Fitting a nanobody to a proline-rich site on a PAS domain

Proline offers a binder no backbone NH and no polar side chain, so a surface rich in it must be recognised largely through shape and nearby carbonyl oxygens. The site studied here, on a PAS domain-containing protein from Oryzomonas sp., posed this problem, with a proline-rich loop beside strands bearing methionine, histidine, glutamates and another proline. All structures and binding outcomes were computational estimates, and none was measured.

The target sequence was: MNQTHNSLLRSLLDSSPDACLLIENNRFIKCNQAAVAMLSADSKDQVYNTHPSEISPPVQPDGRNSHEKAEELLTQLDTAGSLRFEWMHKRRNGEPFHVDVSLTLLRDGDRNLIYTVWHDIAGL

The starting nanobody was: QVQLVESGGGLVQAGGSLRLSCAASGFTNRNSILWWYRQAPGKEREWVAAILDGGPYKWYADSVKGRFTISRDNAKNTVYLQMNSLKPEDTAVYYCNVRARPEGGKFEGYWGQGTQVTVSA

Structure prediction before any mutation:
């Protein structure tokens, strides 16, 4: 029954040119191939169960600690419902890069999920 | 107007050294990152190093760690790439890149014209 819906959802996510990811309990639980490509990762498994700061430099360009800043933004989302901001992630080879991030809070029954989209705004 | 000018390239024998410069102007410099990339004939552009202005953070590709050092002179708004123990595979055009907001503009990536480095065996 849900196999057709899951296949369609997967196809839609993987057809997007933007990196699309889901976060639960402050860790990534799902992403599309565009996210894998943007991070220069070998597979989605390298993204799953990581905190957003684990794929970021230790500090953001404003000098703030990446882990603390990410936790603060995820907490602010509970009241804001959505946020948009600039962030610096790092690729698997260590290269830092800028993204434009959107976060949207999704409530699925008792689950609090966060849908995030990254647009790479640095480089070419 | 954002401008990046690379200089310091040239011909050097393997084991030698060169110091590249990237002079930057025309943007707000605070908390900016400057990247060095290189591109050899017939290959894709390759990231080399990056430096964050306003803090101690520097990043290097594995292929250059221990041989290249990136540094910044804030008074001159210039970033340097000191390249030691050069190898023939370091032969490439070297580009600097910055993401910056020109006055009245939006955050965009800007590239210099590049400087050729040739390392002979």
């Amino acid at each position: 029954m849900n196999q057709t819906h899951n296949s369609l959802l997967r196809s839609l996510l993987d057809s997007s040119p933007d990196a699309c990811l889901l976060i639960e309990n402050n860790r990534f639980i799902k992403c599309n191939q565009a996210a894998v490509a943007m991070l220069s990762a070998d597979s989605k498994d390298q993204v799953y169960n990581t905190h957003p700061s684990e794929i970021s430099p230790p500090v953001q360009p404003d000098g703030r600690n990446s882990h603390e800043k990410a936790e603060e933004l995820l907490t602010q989302l509970d009241t804001a419902g959505s946020l948009r901001f600039e962030w610096m992630h790092k690729r698997r080879n260590g290269e830092p890069f800028h993204v434009d991030v959107s976060l949207t809070l999704l409530r699925d029954g008792d689950r609090n999920l966060i849908y995030t989209v990254w647009h790479d705004i640095a480089g070419l | 107007q954002v401008q990046l000018v690379e200089s310091g390239g040239g011909l050097v024998q393997a084991g030698g050294s060169l110091r590249l410069s990237c002079a930057a102007s025309g943007f707000t410099n605070r908390n900016s990152i400057l990247w060095w990339y290189r591109q050899a004939p017939g290959k894709e552009r390759e990231w080399v190093a990056a430096i964050l202005d306003g803090g101690p953070y520097k990043w290097y590709a594995d292929s250059v760690k221990g041989r290249f050092t990136i540094s910044r002179d804030n008074a001159k708004n210039t970033v340097y790439l000191q390249m030691n123990s050069l190898k023939p595979e370091d032969t490439a055009v070297y580009y600097c890149n910055v993401r910056a907001r020109p006055e009245g503009g939006k955050f965009e990536g800007y590239w210099g014209q590049g400087t050729q480095v040739t390392v002979s065996a």

Numbering ran sequentially along each chain, without an antibody scheme. Initially, the binder's Trp35, Trp47, Ala50 and Trp59 surrounded the target's Pro96, and its framework Tyr37 hydrogen-bonded to the target's Glu95. Each design was made from, and compared with, the best so far, called the reference.

The first design combined A50L, L52Y and Y57K in CDR2, where the original residues touched the target's Pro96, Pro61 and Val59, respectively. Predicted binding was greatly reduced. No reliable pose emerged, so the effect could not be traced to any one substitution.

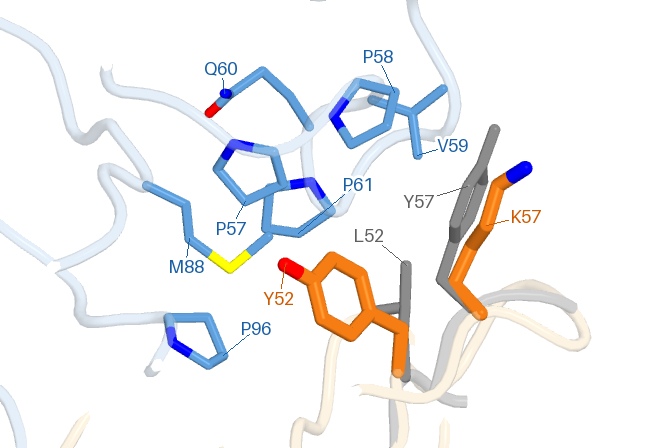
L52Y and Y57K are overlaid on the earlier pose near the target's Pro57 to Pro61, with old side chains gray, new ones orange and target residues blue. Each close-up shows one of several predicted models, with close polar atoms joined by dashes; the description keeps to bonds found in a majority of the models.

W35N replaced a CDR1 tryptophan that lay against the target's Pro96 and His98 and hydrogen-bonded to the Pro96 backbone, while F107Y replaced a CDR3 residue grazing the target's Glu86. The modelled interaction got weaker. The binder's Tyr107 reached the target's His98 and Ile121, but the asparagine made no lasting contact. Losing the broad indole and its hydrogen bond was the likelier cause.

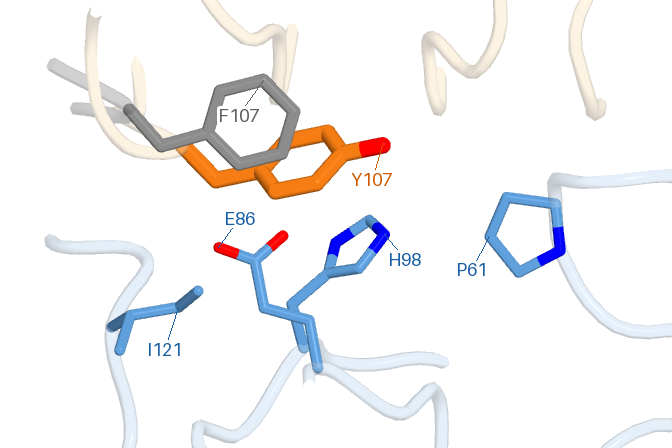
F107Y is shown with the target's Glu86, His98 and Ile121.

Y57F and W59Y exchanged CDR2 aromatics, the former touching the target's Val59 and the latter its Pro57, Met88 and Pro96. Predicted binding was essentially unchanged, and the starting design remained the reference. Phenylalanine kept its contact, suggesting that the hydroxyl mattered little, while the new tyrosine retained both prolines but lost Met88.

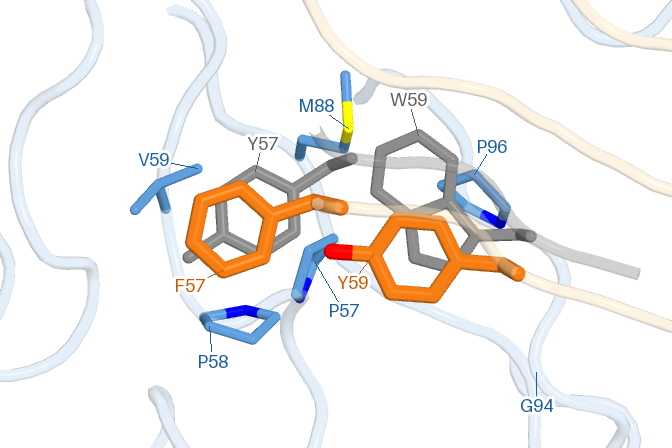
W59Y and Y57F are shown with the target's Pro57, Val59, Met88 and Pro96.

W59V alone put a small, branched side chain in place of the tryptophan spanning the target's Pro57, Met88 and Pro96. It was predicted to improve binding greatly, and this design became the reference. Valine touched only Pro96, but its neighbours rearranged: the binder's Tyr57 gained the target's Pro57, Leu52 moved from the target's Pro61 to Met88, and Ile33 took over Pro61 from Asn31. The bulky ring had probably kept these residues from settling well.

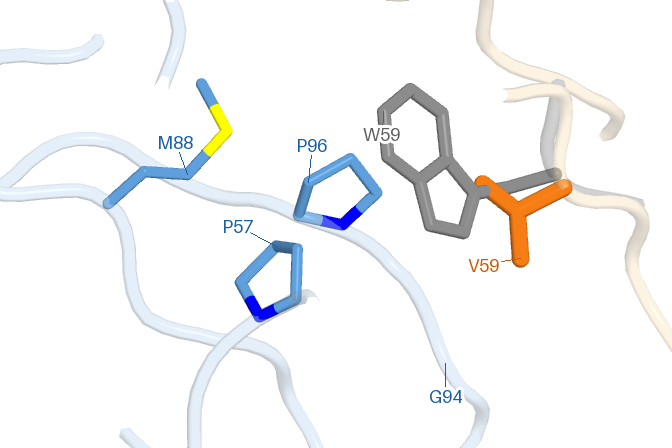
W59V is shown with the target's Pro57, Met88, Gly94 and Pro96.

V59S altered that valine on the target's Pro96, and R99T shortened a CDR3 arginine lying against the target's His98 and Ile121. Together they were expected to hurt. Serine only brushed the target's Gly94 and Pro96, and threonine kept His98 without reaching Ile121. Either loss of nonpolar contact could have been responsible.

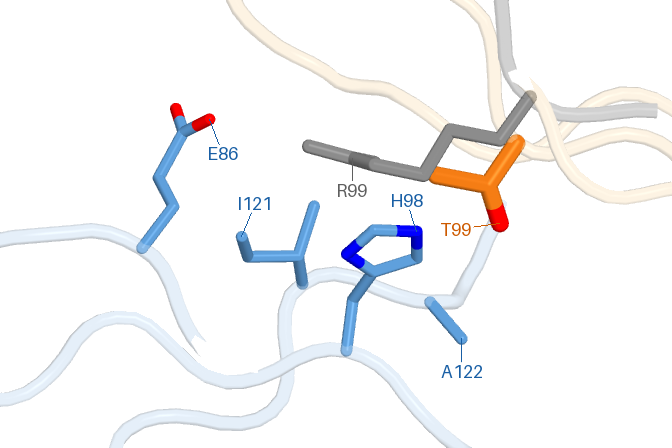
R99T is shown with the target's Glu86, His98, Ile121 and Ala122.

Y57W enlarged the binder's ring covering the target's Pro57, Pro58 and Val59. Predicted affinity was lower. Tryptophan kept those contacts and added the target's Pro96, but the binder's Ile33 lost the target's Pro61, and Leu52 slipped from Met88 back to Pro61. The extra bulk appeared to undo part of the earlier rearrangement.

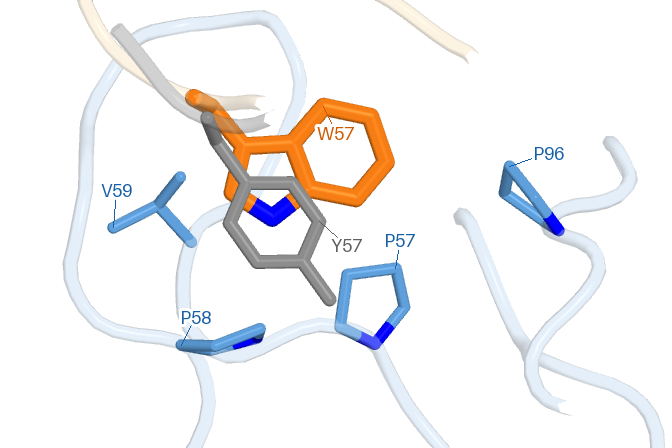
Y57W is shown with the target's Pro57, Pro58, Val59 and Pro96.

R101K changed a CDR3 arginine that formed a salt bridge with the target's Glu86. It made no appreciable difference to predicted binding and was not retained. Lysine held no persistent contact, implying that the bridge contributed little, as is common for ion pairs competing with water.

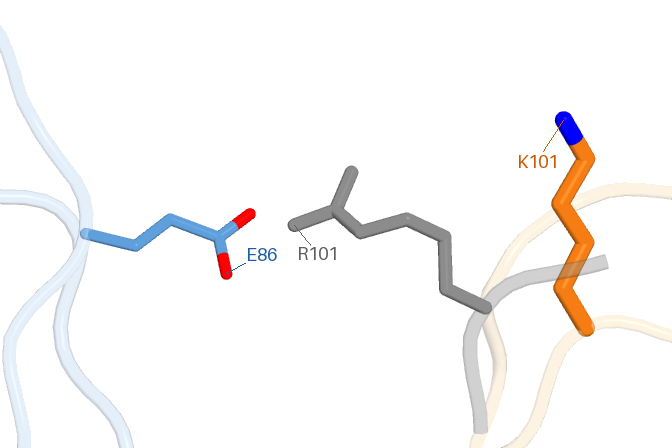
R101K is shown with the target's Glu86.

The next design combined S32N, at a CDR1 position without stable contact, with Y57V, at the ring over the target's Pro57 to Val59, and V59W, at the valine on the target's Pro96. The modelled interaction became much weaker. The asparagine stayed unengaged, the new valine merely skimmed the loop, and the binder's Arg99 lay near the target's like-charged Arg91. Tryptophan regained the target's Pro57, while the binder's Ile33 and Leu52 lost Pro61 and Met88, respectively. Bulk had plausibly been removed where it was useful and restored where it was obstructive.

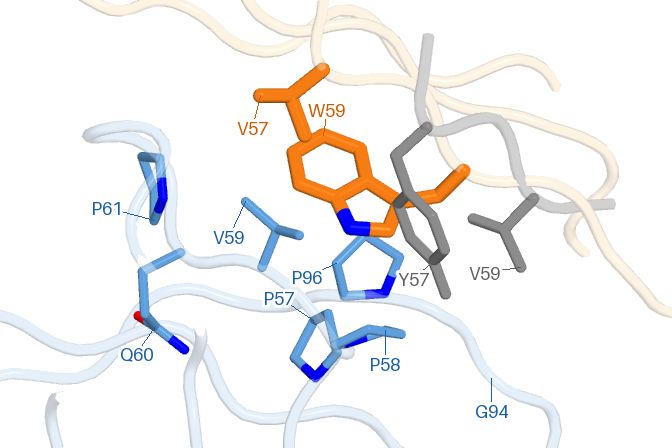
V59W and Y57V are shown with the target's Pro57 to Pro61 and Pro96.

L52Y replaced the leucine on the target's Met88, and F107R the phenylalanine that lightly touched its Glu86 and His98. The pair was predicted to improve binding, and both were carried into a new reference. Tyrosine lay along the target's Val59, Gln60 and Pro61 and hydrogen-bonded to the Val59 backbone. Arginine formed a salt bridge with the target's Glu86 and rested against His98 and Ile121. Both offered a polar interaction supported by packing, though their shares could not be separated. Evidently the first design's outcome had not ruled out tyrosine at binder position 52.

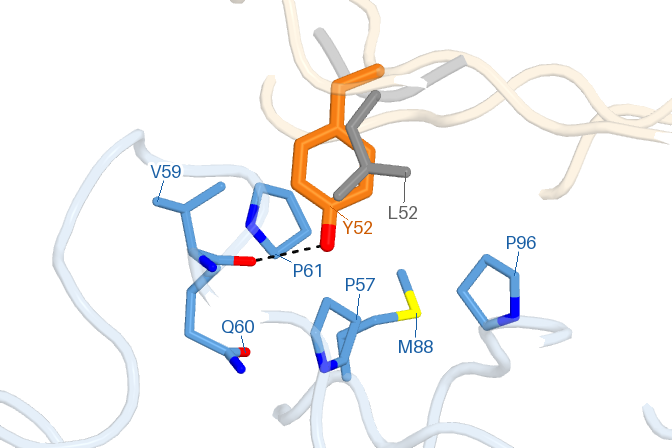
L52Y is shown with the target's Val59, Gln60, Pro61 and Met88.

N31Y enlarged a CDR1 residue in glancing contact with the target's Pro61 and Asp62. Predicted affinity stayed about level, so the reference stood. The ring packed against both residues, but these added contacts brought no evident benefit.

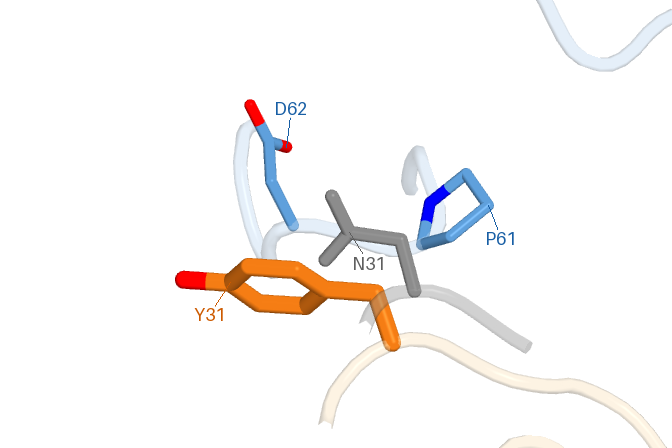
N31Y is shown with the target's Pro61 and Asp62.

Y52H exchanged the binder's tyrosine along the target's Val59 to Pro61 for a smaller, more polar ring. This was predicted to impair binding. Histidine hydrogen-bonded to the backbone of the target's Gln60 and Pro61, but packed only against Pro61 and lost the bond to Val59. The new hydrogen bonds apparently could not replace tyrosine's broader coverage.

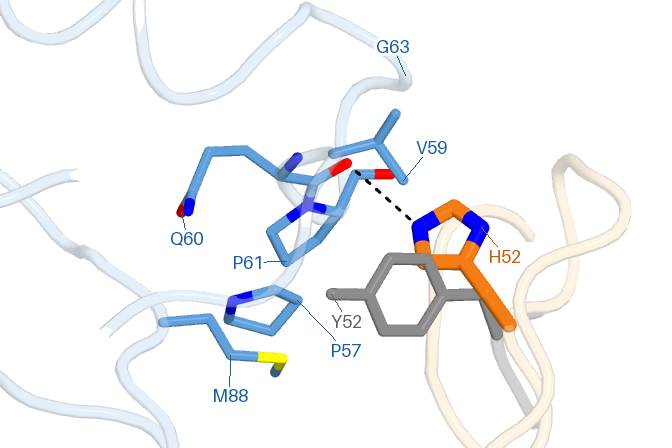
Y52H is shown with the target's Val59, Gln60, Pro61 and Met88.

I33V trimmed a CDR1 residue touching the target's Pro61 and Met88, A50G removed a methyl group from against its Pro96, and Y57R replaced the ring over its Pro57 to Val59. Predicted binding fell sharply. Without a dependable pose, contacts offered no explanation, although this design, like the first, both altered the binder's Ala50 and put a positive charge at position 57.

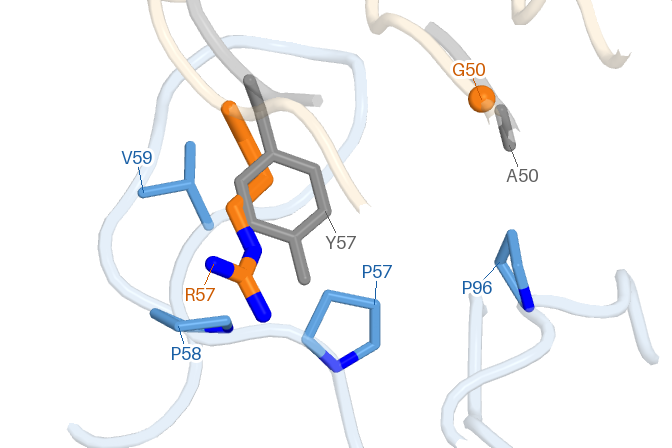
Y57R and A50G are shown with the target's Pro57, Pro58, Val59 and Pro96.

V59G removed the binder's side chain resting on the target's Pro96. The modelled interaction weakened. Glycine made no sustained contact and may also have loosened the backbone. Taken with the earlier variants, this suggested that the position needed a compact nonpolar group, with too little bulk as well as too much being unfavourable.

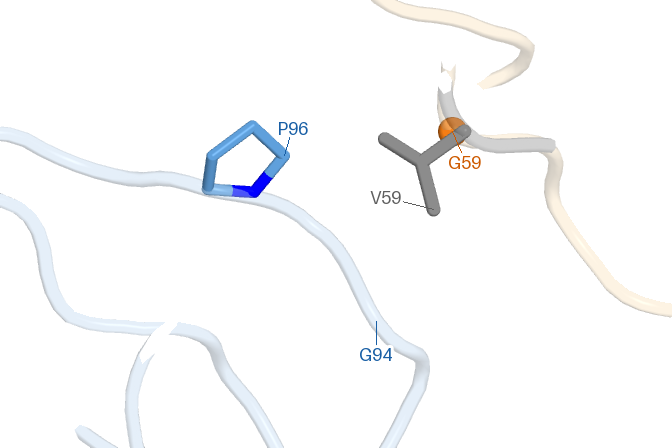
V59G is shown with the target's Gly94 and Pro96.

Y52N replaced the tyrosine bonded to the target's Val59 backbone, and G109K altered a CDR3 glycine just within reach of the target's Ala122. Predicted affinity was far lower. Lysine packed against Ala122, but asparagine scarcely met the target's Val59, and the binder's Trp111 lost the target's Leu124. Removing the ring probably contributed, in keeping with the histidine result, though the lysine may also have disturbed CDR3.

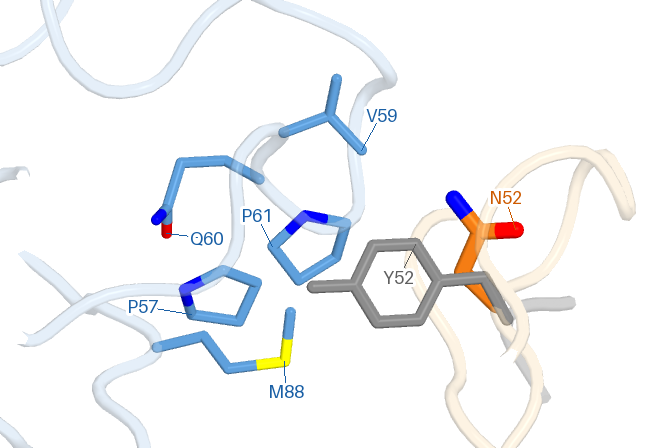
Y52N is shown with the target's Val59, Gln60, Pro61 and Met88.

I33A shortened the isoleucine on the target's Pro61 and Met88, D53N neutralised a CDR2 residue without regular contact, and R99K replaced an arginine then touching the target's Ala122. Predicted binding was improved, making this design the reference. Alanine only grazed Met88 and asparagine remained unengaged, but lysine lay against the target's His98 and Ile121. The binder's Ser32 gained a hydrogen bond to His98, and its Arg107 now also packed against the target's Glu86. Smaller side chains may have allowed a closer fit, but no substitution could be credited individually.

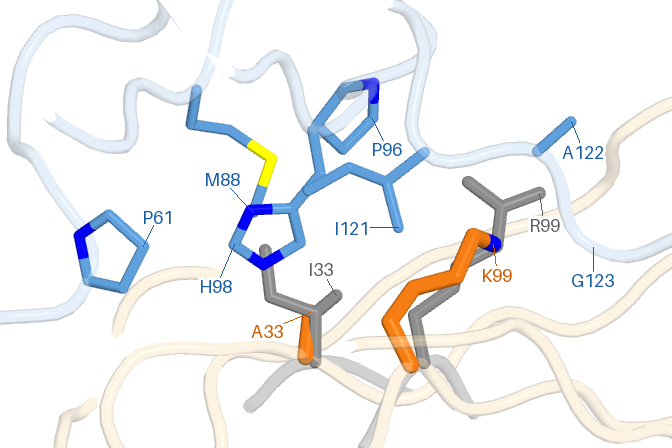
R99K and I33A are shown with the target's Pro61, Met88, His98 and Ile121.

This design was the best overall. It carried I33A, L52Y, D53N, W59V, R99K and F107R, had a confidently modelled interface, and was predicted to bind far better than the starting nanobody.

Its sequence was: QVQLVESGGGLVQAGGSLRLSCAASGFTNRNSALWWYRQAPGKEREWVAAIYNGGPYKVYADSVKGRFTISRDNAKNTVYLQMNSLKPEDTAVYYCNVKARPEGGKREGYWGQGTQVTVSA

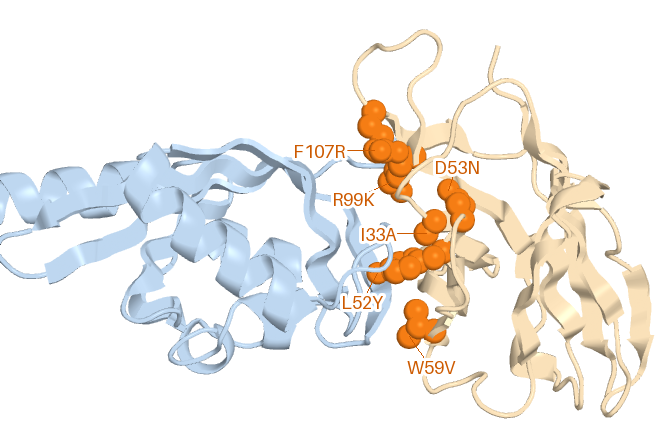
The final complex is shown with the target pale blue, the binder pale orange and the side chains that differ from the start as orange spheres.

The predictions favoured a binder that enclosed the target's Pro96 with Trp35, Trp47, Ala50 and a compact nonpolar residue at position 59, where valine had the clearest individual support. Along the target's Pro57 to Pro61 loop, they favoured tyrosine at binder position 52, supplying both a broad face and a backbone hydrogen bond, and a six-membered aromatic ring at 57. Around the target's Glu86, His98 and Ile121, the best design used long basic side chains at 99 and 107 and a hydrogen bond from Ser32, although none was tested alone. The binder's Tyr37 on the target's Glu95 and Trp111 on its Gly123 and Leu124 completed the interface but were never varied.

The predictions argued against tryptophan at binder positions 57 and 59, glycine at 59 and smaller polar residues at 52. Less directly, they discouraged removing Trp35, altering Ala50 or placing a positive charge at 57. Added contact at binder position 31 and the salt bridge from 101 counted for little in the models, which seemed to favour a good collective fit around the prolines over contact for its own sake.